Shaping a nanobody against ZapA

The surface this nanobody covers is a largely hydrophobic patch, with a few polar and charged side chains, formed by two helical stretches and the loop between them. It belongs to the cell division protein ZapA from Aurantimonadaceae. Nothing here is tested in an assay: the structures and all effects on binding are a model's predictions.

The target sequence: MPQVVVTIDSKTYRMACGEGEETRLTALAAEVDRRIVELKESFGQIGDLRLAVMAAIMTTDELGELRRRVDELEAGAGTDARRSSEMEAARGRDAARFSQSLEEAAEALDRVSRRLVEG

The starting nanobody: DVQLVESGGGLVQPGGSLRLSCAYSGSISSIFVIDWYRQAPGKERELVAGIARSSADGADSTNYADSVKGRFTISRDSAKNTVYLQMNSLKPEDTAVYYCNAMVFARGGFGQYWGQGTQVTVSS

Computed backbone of the complex, before any changes:
């Protein structure tokens, strides 16, 4: 099982991960580290556990807001997709009828052409 | 907003004791933790102790700077909206202005409110 070493708040952690997950875990740790660094810049040395808890709270709050926004967008997209699909189906039926009419007209013109030549 | 008022500072001899009080008011439901900081002349403000309520068992969660562990005790009286810092075995290096601070969480971020500070002087 692969392992990666990540750095968060100037401390290293050896973490096991699934094959192919090394880059993703490293990137996630870097995001956590960035947030803790920002908190330290704003509030100073307020304790490692407190910084970690504050970072988790901010991340959880952001997740909640993002979930709400996604729910709103998916509700809108579902309605739009259903309407769009219904319109495309209707247009497809109209296009088929129109194409058939054009084929019938072309056949009629061919018949007329033949009569003129014979004629 | 949160308002904080410190009291209890003064002059004390080495080895003595003082108890600081921090009365807090305003939008107190948003308070994440109440901290004591101190700032000695010519030095940066440093965290001394903090107190927050643990939701798991309702007990207060406390932490301390290494330099004050075993000598200082932070406590809370929720009925009086007051946090205390009991300072025992005081040393000249504890001389500083002590500030109460409320850390709050609102609108996706953390912020702070500060009291005006109370002077503690430890001198023979």
């Amino acid at each position: 099982m692969p392992q990666v070493v990540v750095t968060i708040d100037s401390k290293t952690y050896r973490m096991a991960c699934g094959e192919g997950e090394e880059t993703r875990l490293t990137a996630l740790a870097a995001e956590v580290d960035r947030r803790i660094v920002e908190l330290k810049e704003s509030f100073g040395q307020i304790g490692d556990l407190r910084l970690a808890v504050m970072a988790a709270i901010m991340t959880t709050d952001e997740l909640g807001e993002l979930r709400r926004r996604v729910d709103e967008l998916e509700a809108g997209a579902g309605t739009d997709a259903r309407r769009s699909s219904e319109m495309e189906a209707a247009r497809g039926r109209d296009a088929a009828r129109f194409s058939q009419s054009l084929e019938e007209a072309a056949e009629a013109l061919d018949r007329v052409s033949r009569r003129l030549v014979e004629g | 907003d949160v308002q904080l008022v410190e009291s209890g500072g003064g002059l004390v001899q080495p080895g003595g004791s003082l108890r600081l009080s921090c009365a807090y008011s305003g939008s107190i439901s948003s308070i994440f933790v109440i901290d004591w900081y101190r700032q000695a002349p010519g030095k940066e403000r440093e965290l001394v102790a903090g107190i927050a309520r643990s939701s798991a068992d309702g007990a207060d969660s406390t932490n301390y700077a290494d330099s004050v562990k075993g000598r200082f005790t932070i406590s809370r009286d929720s009925a009086k909206n007051t946090v205390y810092l009991q300072m025992n075995s005081l040393k000249p290096e504890d001389t500083a202005v002590y500030y109460c601070n409320a850390m709050v969480f609102a609108r996706g971020g953390f912020g702070q409110y500060w009291g005006q500070g109370t002077q503690v002087t430890v001198s023979s």

Residues are numbered sequentially along each chain, without an antibody numbering scheme. Every change is made in the binder, and each step builds on the running best, initially the starting design.

What happens when CDR3 takes M103A, F110M and G111S? Predicted affinity falls steeply, so the starting design stays. Binder M103 and F110 both rest against target F43 and M54, with F110 also reaching I57 and M58, while G111 grazes F43. The variant cannot be placed reliably on the target. Lost hydrophobic bulk is a plausible cause, though no single change can be blamed.

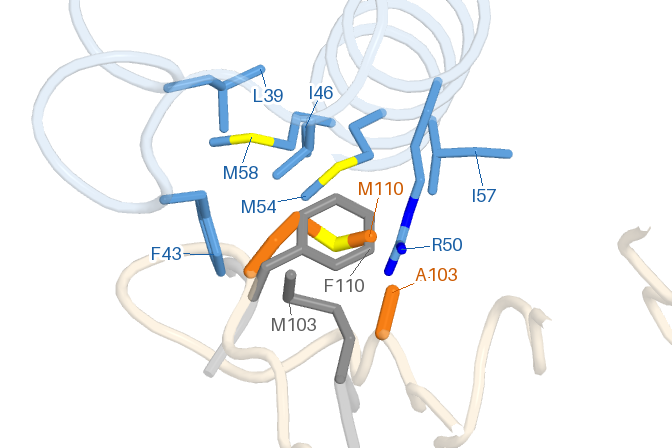
F110M and M103A near target F43, M54, I57 and M58, with old side chains gray, new ones orange and target residues blue. Each close-up shows one of several predicted models, with close polar atoms joined by dashes; some don't hold up in repeat predictions, and the text doesn't count them.

How do D35I, G50D and F110W fare? Predicted affinity holds about level, and the changes are not kept. Binder D35 gives up its salt bridge to target R50, and I35 only brushes target I46, but the new D50 supplies a bridge to the same arginine. W110 retains the phenylalanine's contacts, adds target L39 and hydrogen-bonds to the M54 backbone, while binder M103 gains target I46. Gains and losses may cancel.

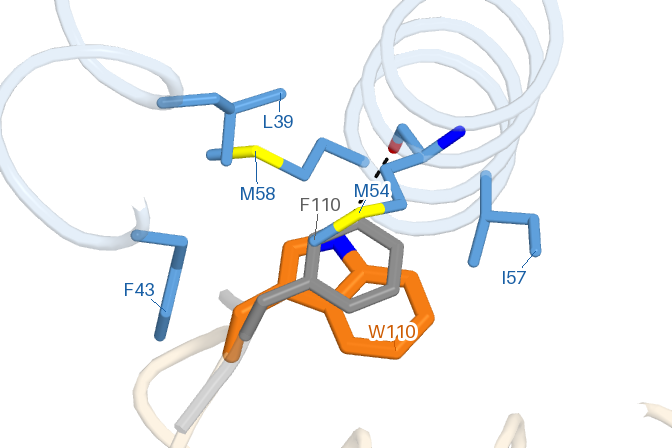
F110W among target L39, F43, M54, I57 and M58, with the old binder laid onto the new pose.

What about F32K, D35E and F105Y? Predicted affinity falls sharply, and all three are dropped. Binder F32 had covered target M54 and I57, D35 had paired with R50, and F105 had met I57 and D61. No dependable pose emerges to compare, but a charged lysine probably suits that nonpolar surface poorly.

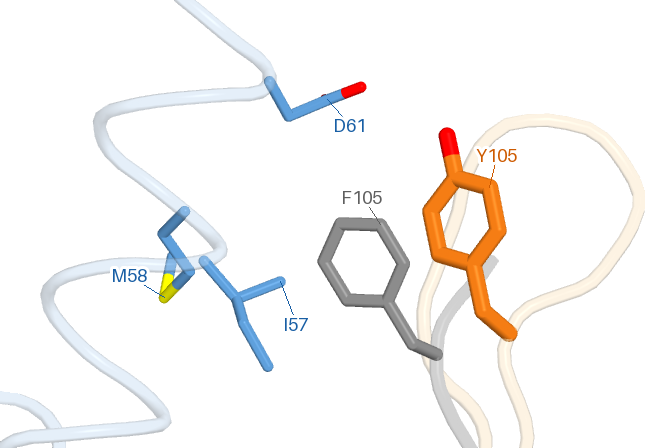
F105Y, laid onto the earlier pose, beside target I57, M58 and D61.

Where do A52T, S54G and M103I lead? Predicted affinity rises, making this the running best. Binder positions 52 and 54 have no lasting target contact before or after. I103 keeps the methionine's contact with target F43 but loses M54. A stiffer, branched side chain may cost less to hold in place, although the contacts alone do not explain the gain.

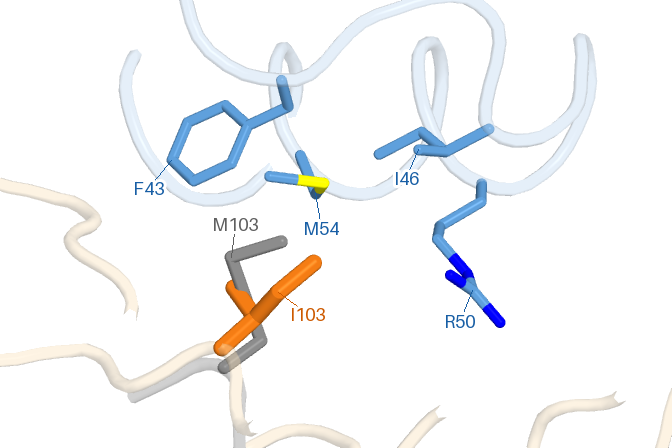
M103I near target F43, I46, R50 and M54.

What comes of adding G50P, R107L and F110L? A large fall in predicted affinity rules them out. Binder G50 had skimmed target R50, R107 had no regular partner, and F110 had spanned target F43, M54, I57 and M58. The new binding geometry is uncertain. Leucine may cover less than the ring does, and proline may strain the backbone.

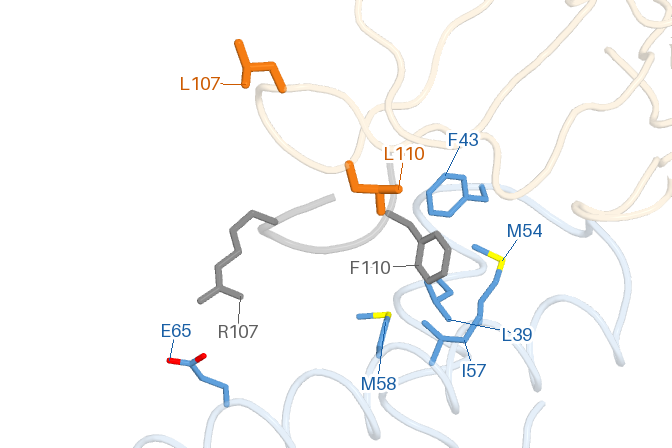
F110L and R107L, laid onto the earlier pose, with target F43, M54, I57, M58 and E65.

Which way do V33A, I34M and I103M move things? Predicted affinity falls a long way, leaving the running best unchanged. Binder V33 had leaned on target R50, which alanine hardly reaches, and position 34 holds no steady contact either way. M103 regains target M54 alongside F43, so an added contact does not guarantee a better design.

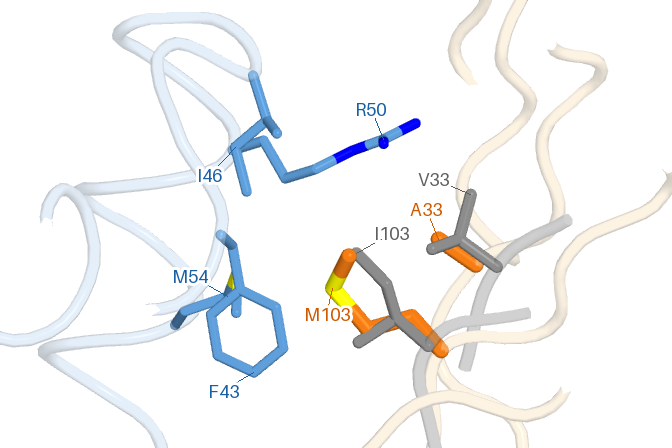
I103M and V33A near target F43, I46, R50 and M54.

And V33I, D35E and Q112F? Predicted affinity falls heavily, and the set is discarded. In the running best, V33 and D35 engage target R50, while Q112 lies against target F43 and hydrogen-bonds to the S42 backbone. A phenylalanine side chain cannot make that bond, and larger residues might crowd the arginine, but there is no trustworthy pose to check.

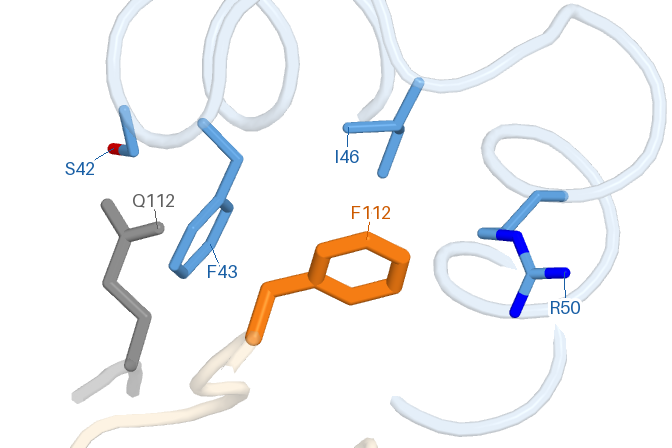
Q112F near target S42, F43, I46 and R50.

What would you expect from I103N, G111T and Q112R? The fall in predicted affinity is large, so none is retained. All three original residues border target F43, the glycine only lightly. The variant finds no convincing placement, perhaps because more polar side chains make poor neighbours for that aromatic ring.

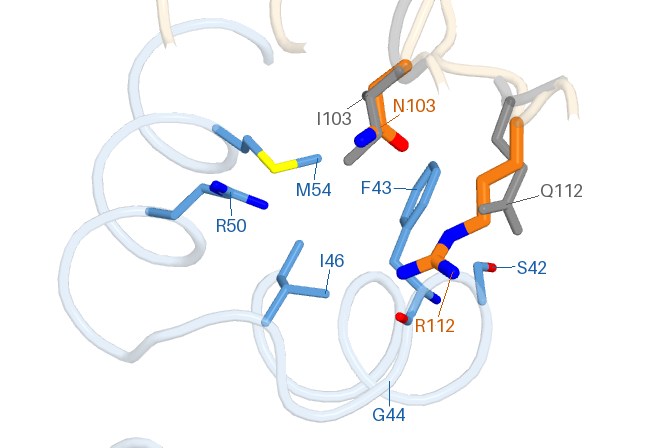
Q112R and I103N, laid onto the earlier pose, near target S42, F43, I46 and M54.

How does the design respond to V33A, G58S and G111S? Predicted affinity rises, and all three carry forward. Binder A33 has only a faint contact with target R50 where valine sat firmly, but binder T52 now hydrogen-bonds to that arginine. Position 58 still has no stable partner, and 111 still grazes target F43. The new bond may help. V33A also appeared in a losing step, so its company seems to matter.

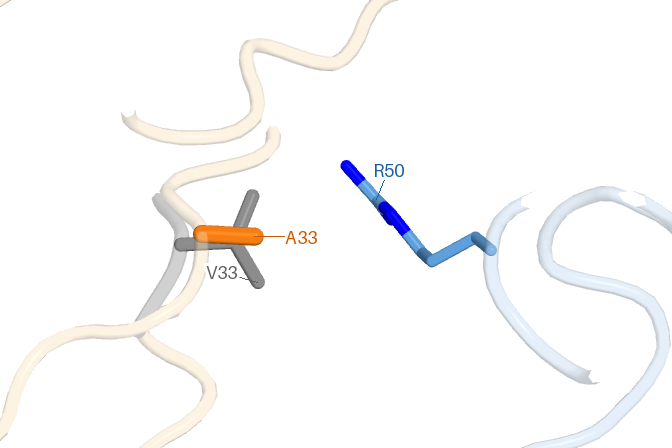
V33A beside target R50.

What follows from D35E, I103V and F110W? Predicted affinity falls markedly, and the running best stands. Binder E35 lies against target I46 instead of bridging to R50, and V103 trades target F43 for M54. W110 again adds L39 and its backbone bond, and binder N63 bonds to R50, but binder F32 loses target I57. The losses apparently outweigh the gains. Notice that keeping a charge need not keep a salt bridge.

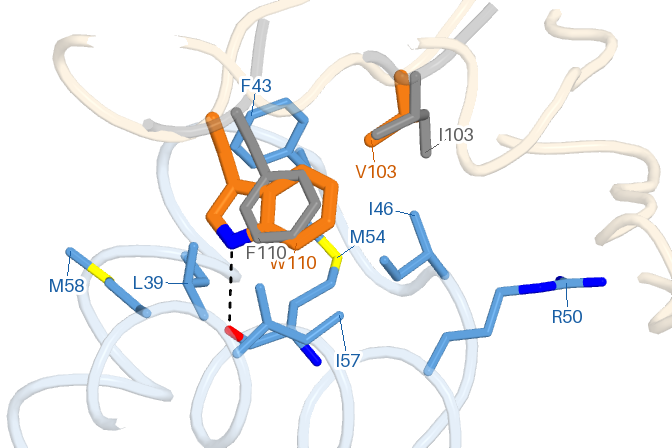
F110W and I103V among target L39, F43, M54, I57 and M58.

Suppose the changes are F32P, T52M and S111A? They are set aside after a steep fall in predicted affinity. Binder F32 had stretched across target R50, V53, M54 and I57, and proline keeps none of this. M52 loses the hydrogen bond to R50, position 111 stays marginal, and the binder shifts on the target. Losing both the ring and the bond probably loosens its seat on the helix.

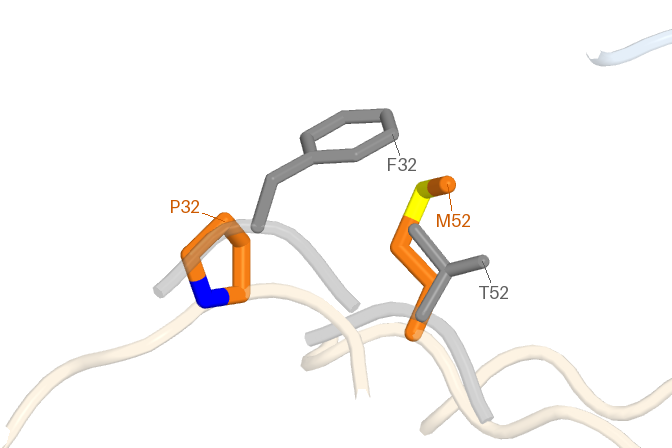
F32P and T52M, with the old binder laid onto the new pose and no target residue close enough to draw.

What do F32W, I103M and S111N bring? Predicted affinity falls far below the running best, which remains. Despite its size, binder W32 holds only target M54, giving up R50, V53 and I57. M103 adds M54, and N111 only skims F43, as serine did. The larger ring may fit poorly where phenylalanine lay.

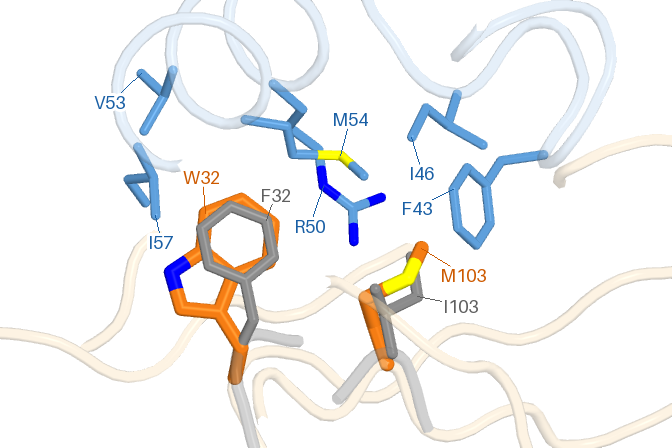
F32W and I103M near target F43, R50, V53, M54 and I57.

How about A56N, D57P and G109R? Predicted affinity rises, giving a new running best. None of these binder positions touches the target consistently, before or after, so contacts offer no explanation. Proline might stiffen CDR2, or the more positive charge might suit an acidic target, but both are conjecture.

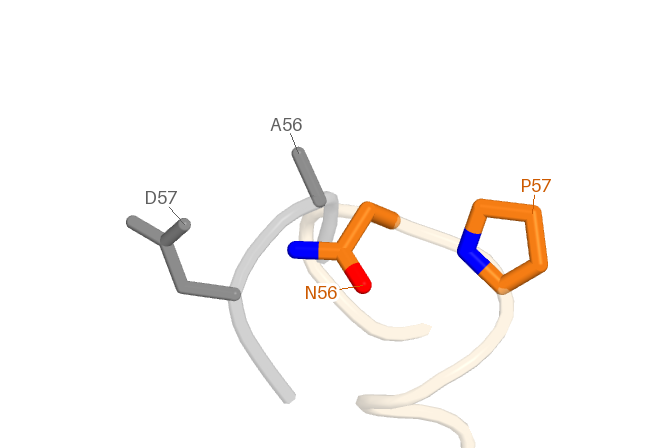
A56N and D57P, with no target residue near enough to draw.

What is the effect of F32M, D35I and G50Q? Predicted affinity falls sharply, and the variant is dropped. Binder M32 keeps only target I57, I35 cannot form the salt bridge to target R50, and I103 loses target F43. Q50 does hydrogen-bond to the arginine, but a neutral amide may be a weaker substitute than the aspartate tried there earlier.

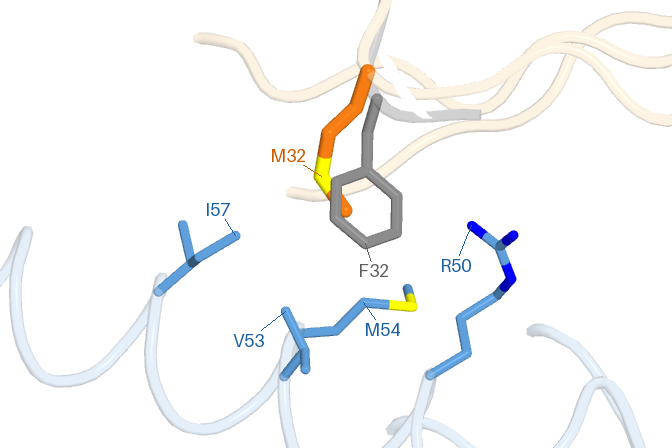
F32M beside target R50, V53, M54 and I57.

Where do D35F, I103T and F110W leave the design? Predicted affinity falls greatly, so they go no further. Binder F35 lies on target I46 and R50 without a salt bridge, T103 retains F43, and W110 makes its familiar extra contacts. As the pose moves, binder Y37 bonds to the target F43 backbone and F105 gains M58, while F32 loses I57. The additions seem not to repay leaving the arginine without its charge partner.

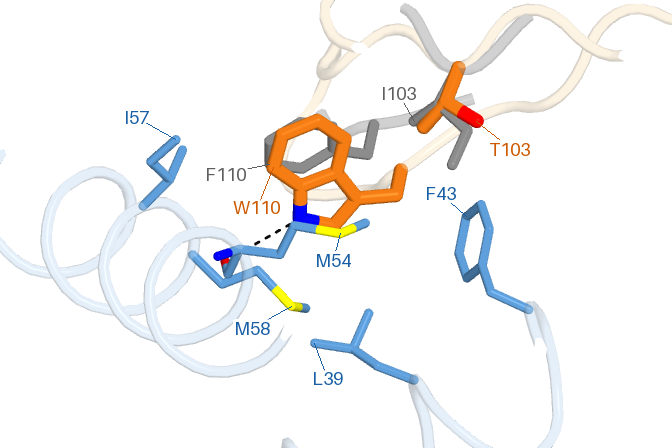
F110W and I103T near target L39, F43, M54 and M58, with the old binder laid onto the new pose.

What if I51L, I103L and F110L come together? Predicted affinity falls by a wide margin, and the running best is kept. Binder I51 had brushed target R50, I103 had met F43, and F110 had covered the patch from F43 to M58. As in the earlier step containing F110L, no reliable pose appears, suggesting that hydrophobic character without the matching shape is insufficient.

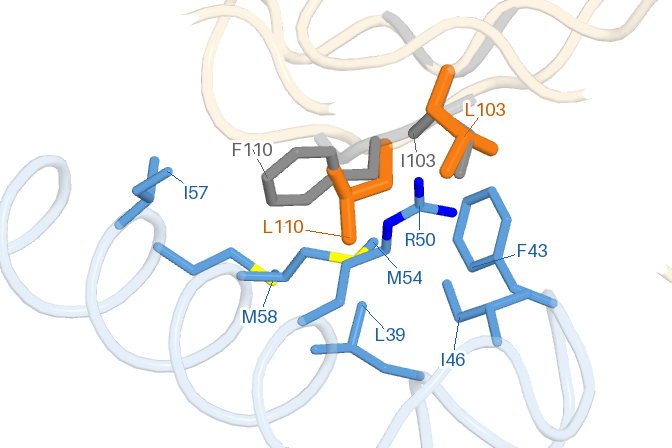
F110L and I103L, laid onto the earlier pose, near target F43, M54, I57 and M58.

And what of D35N, I103R and Q112P? Predicted affinity falls steeply, and none is adopted. Binder D35 had bridged to target R50, while I103 and Q112 had flanked target F43. The variant's placement is unresolved, but removing an acid and adding an arginine near the target's own is likely to be unfavorable.

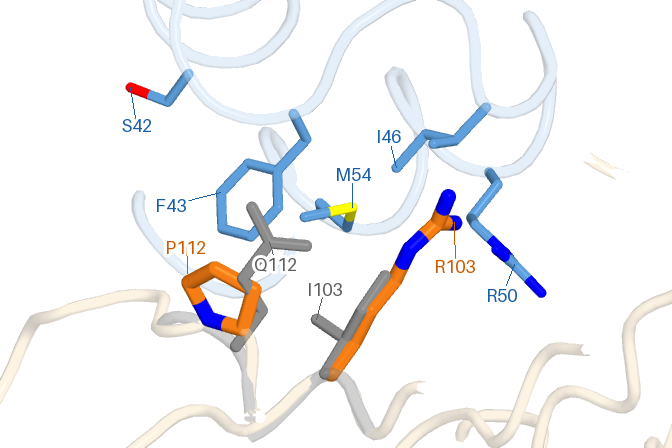
I103R and Q112P, laid onto the earlier pose, near target S42, F43, R50 and M54.

The best design overall carries V33A, A52T, S54G, A56N, D57P, G58S, M103I, G109R and G111S. Its predicted affinity is far above that of the start, and its interface is modelled with moderate confidence.

Its sequence: DVQLVESGGGLVQPGGSLRLSCAYSGSISSIFAIDWYRQAPGKERELVAGITRGSNPSADSTNYADSVKGRFTISRDSAKNTVYLQMNSLKPEDTAVYYCNAIVFARGRFSQYWGQGTQVTVSS

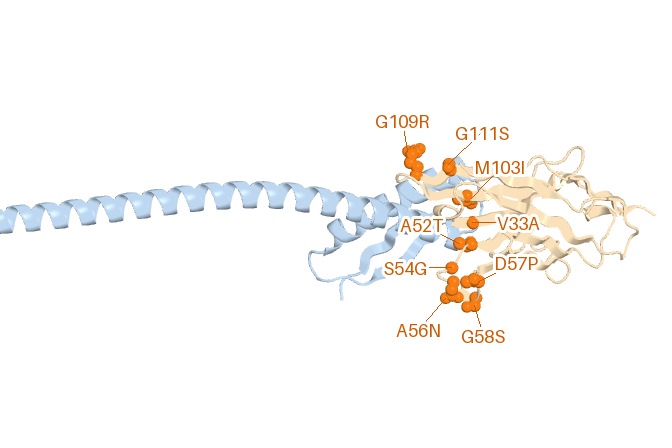
The whole final complex, with the target pale blue, the binder pale orange and side chains that differ from the start as orange spheres.

So what does this target want? The predictions favor phenylalanines over its hydrophobic face: binder F32 on target R50, V53, M54 and I57, binder F110 on F43, M54, I57 and M58, and binder F105 on I57 and D61. Around target F43 they favor a nonpolar isoleucine at 103 alongside Q112, with binder L47 covering nearby I46. For target R50 they favor an aspartate, here binder D35, supported by hydrogen bonds from T52 and N63.

They argue against removing that salt bridge without a replacement, exchanging F32, shrinking F110, or making position 103 polar or charged, although each warning rests on changes made in groups. Tryptophan at 110 adds contacts but never appears in an improved design. The predicted gains all come with the aromatic residues and the salt bridge intact, from changes beside them and in loop positions with little or no target contact.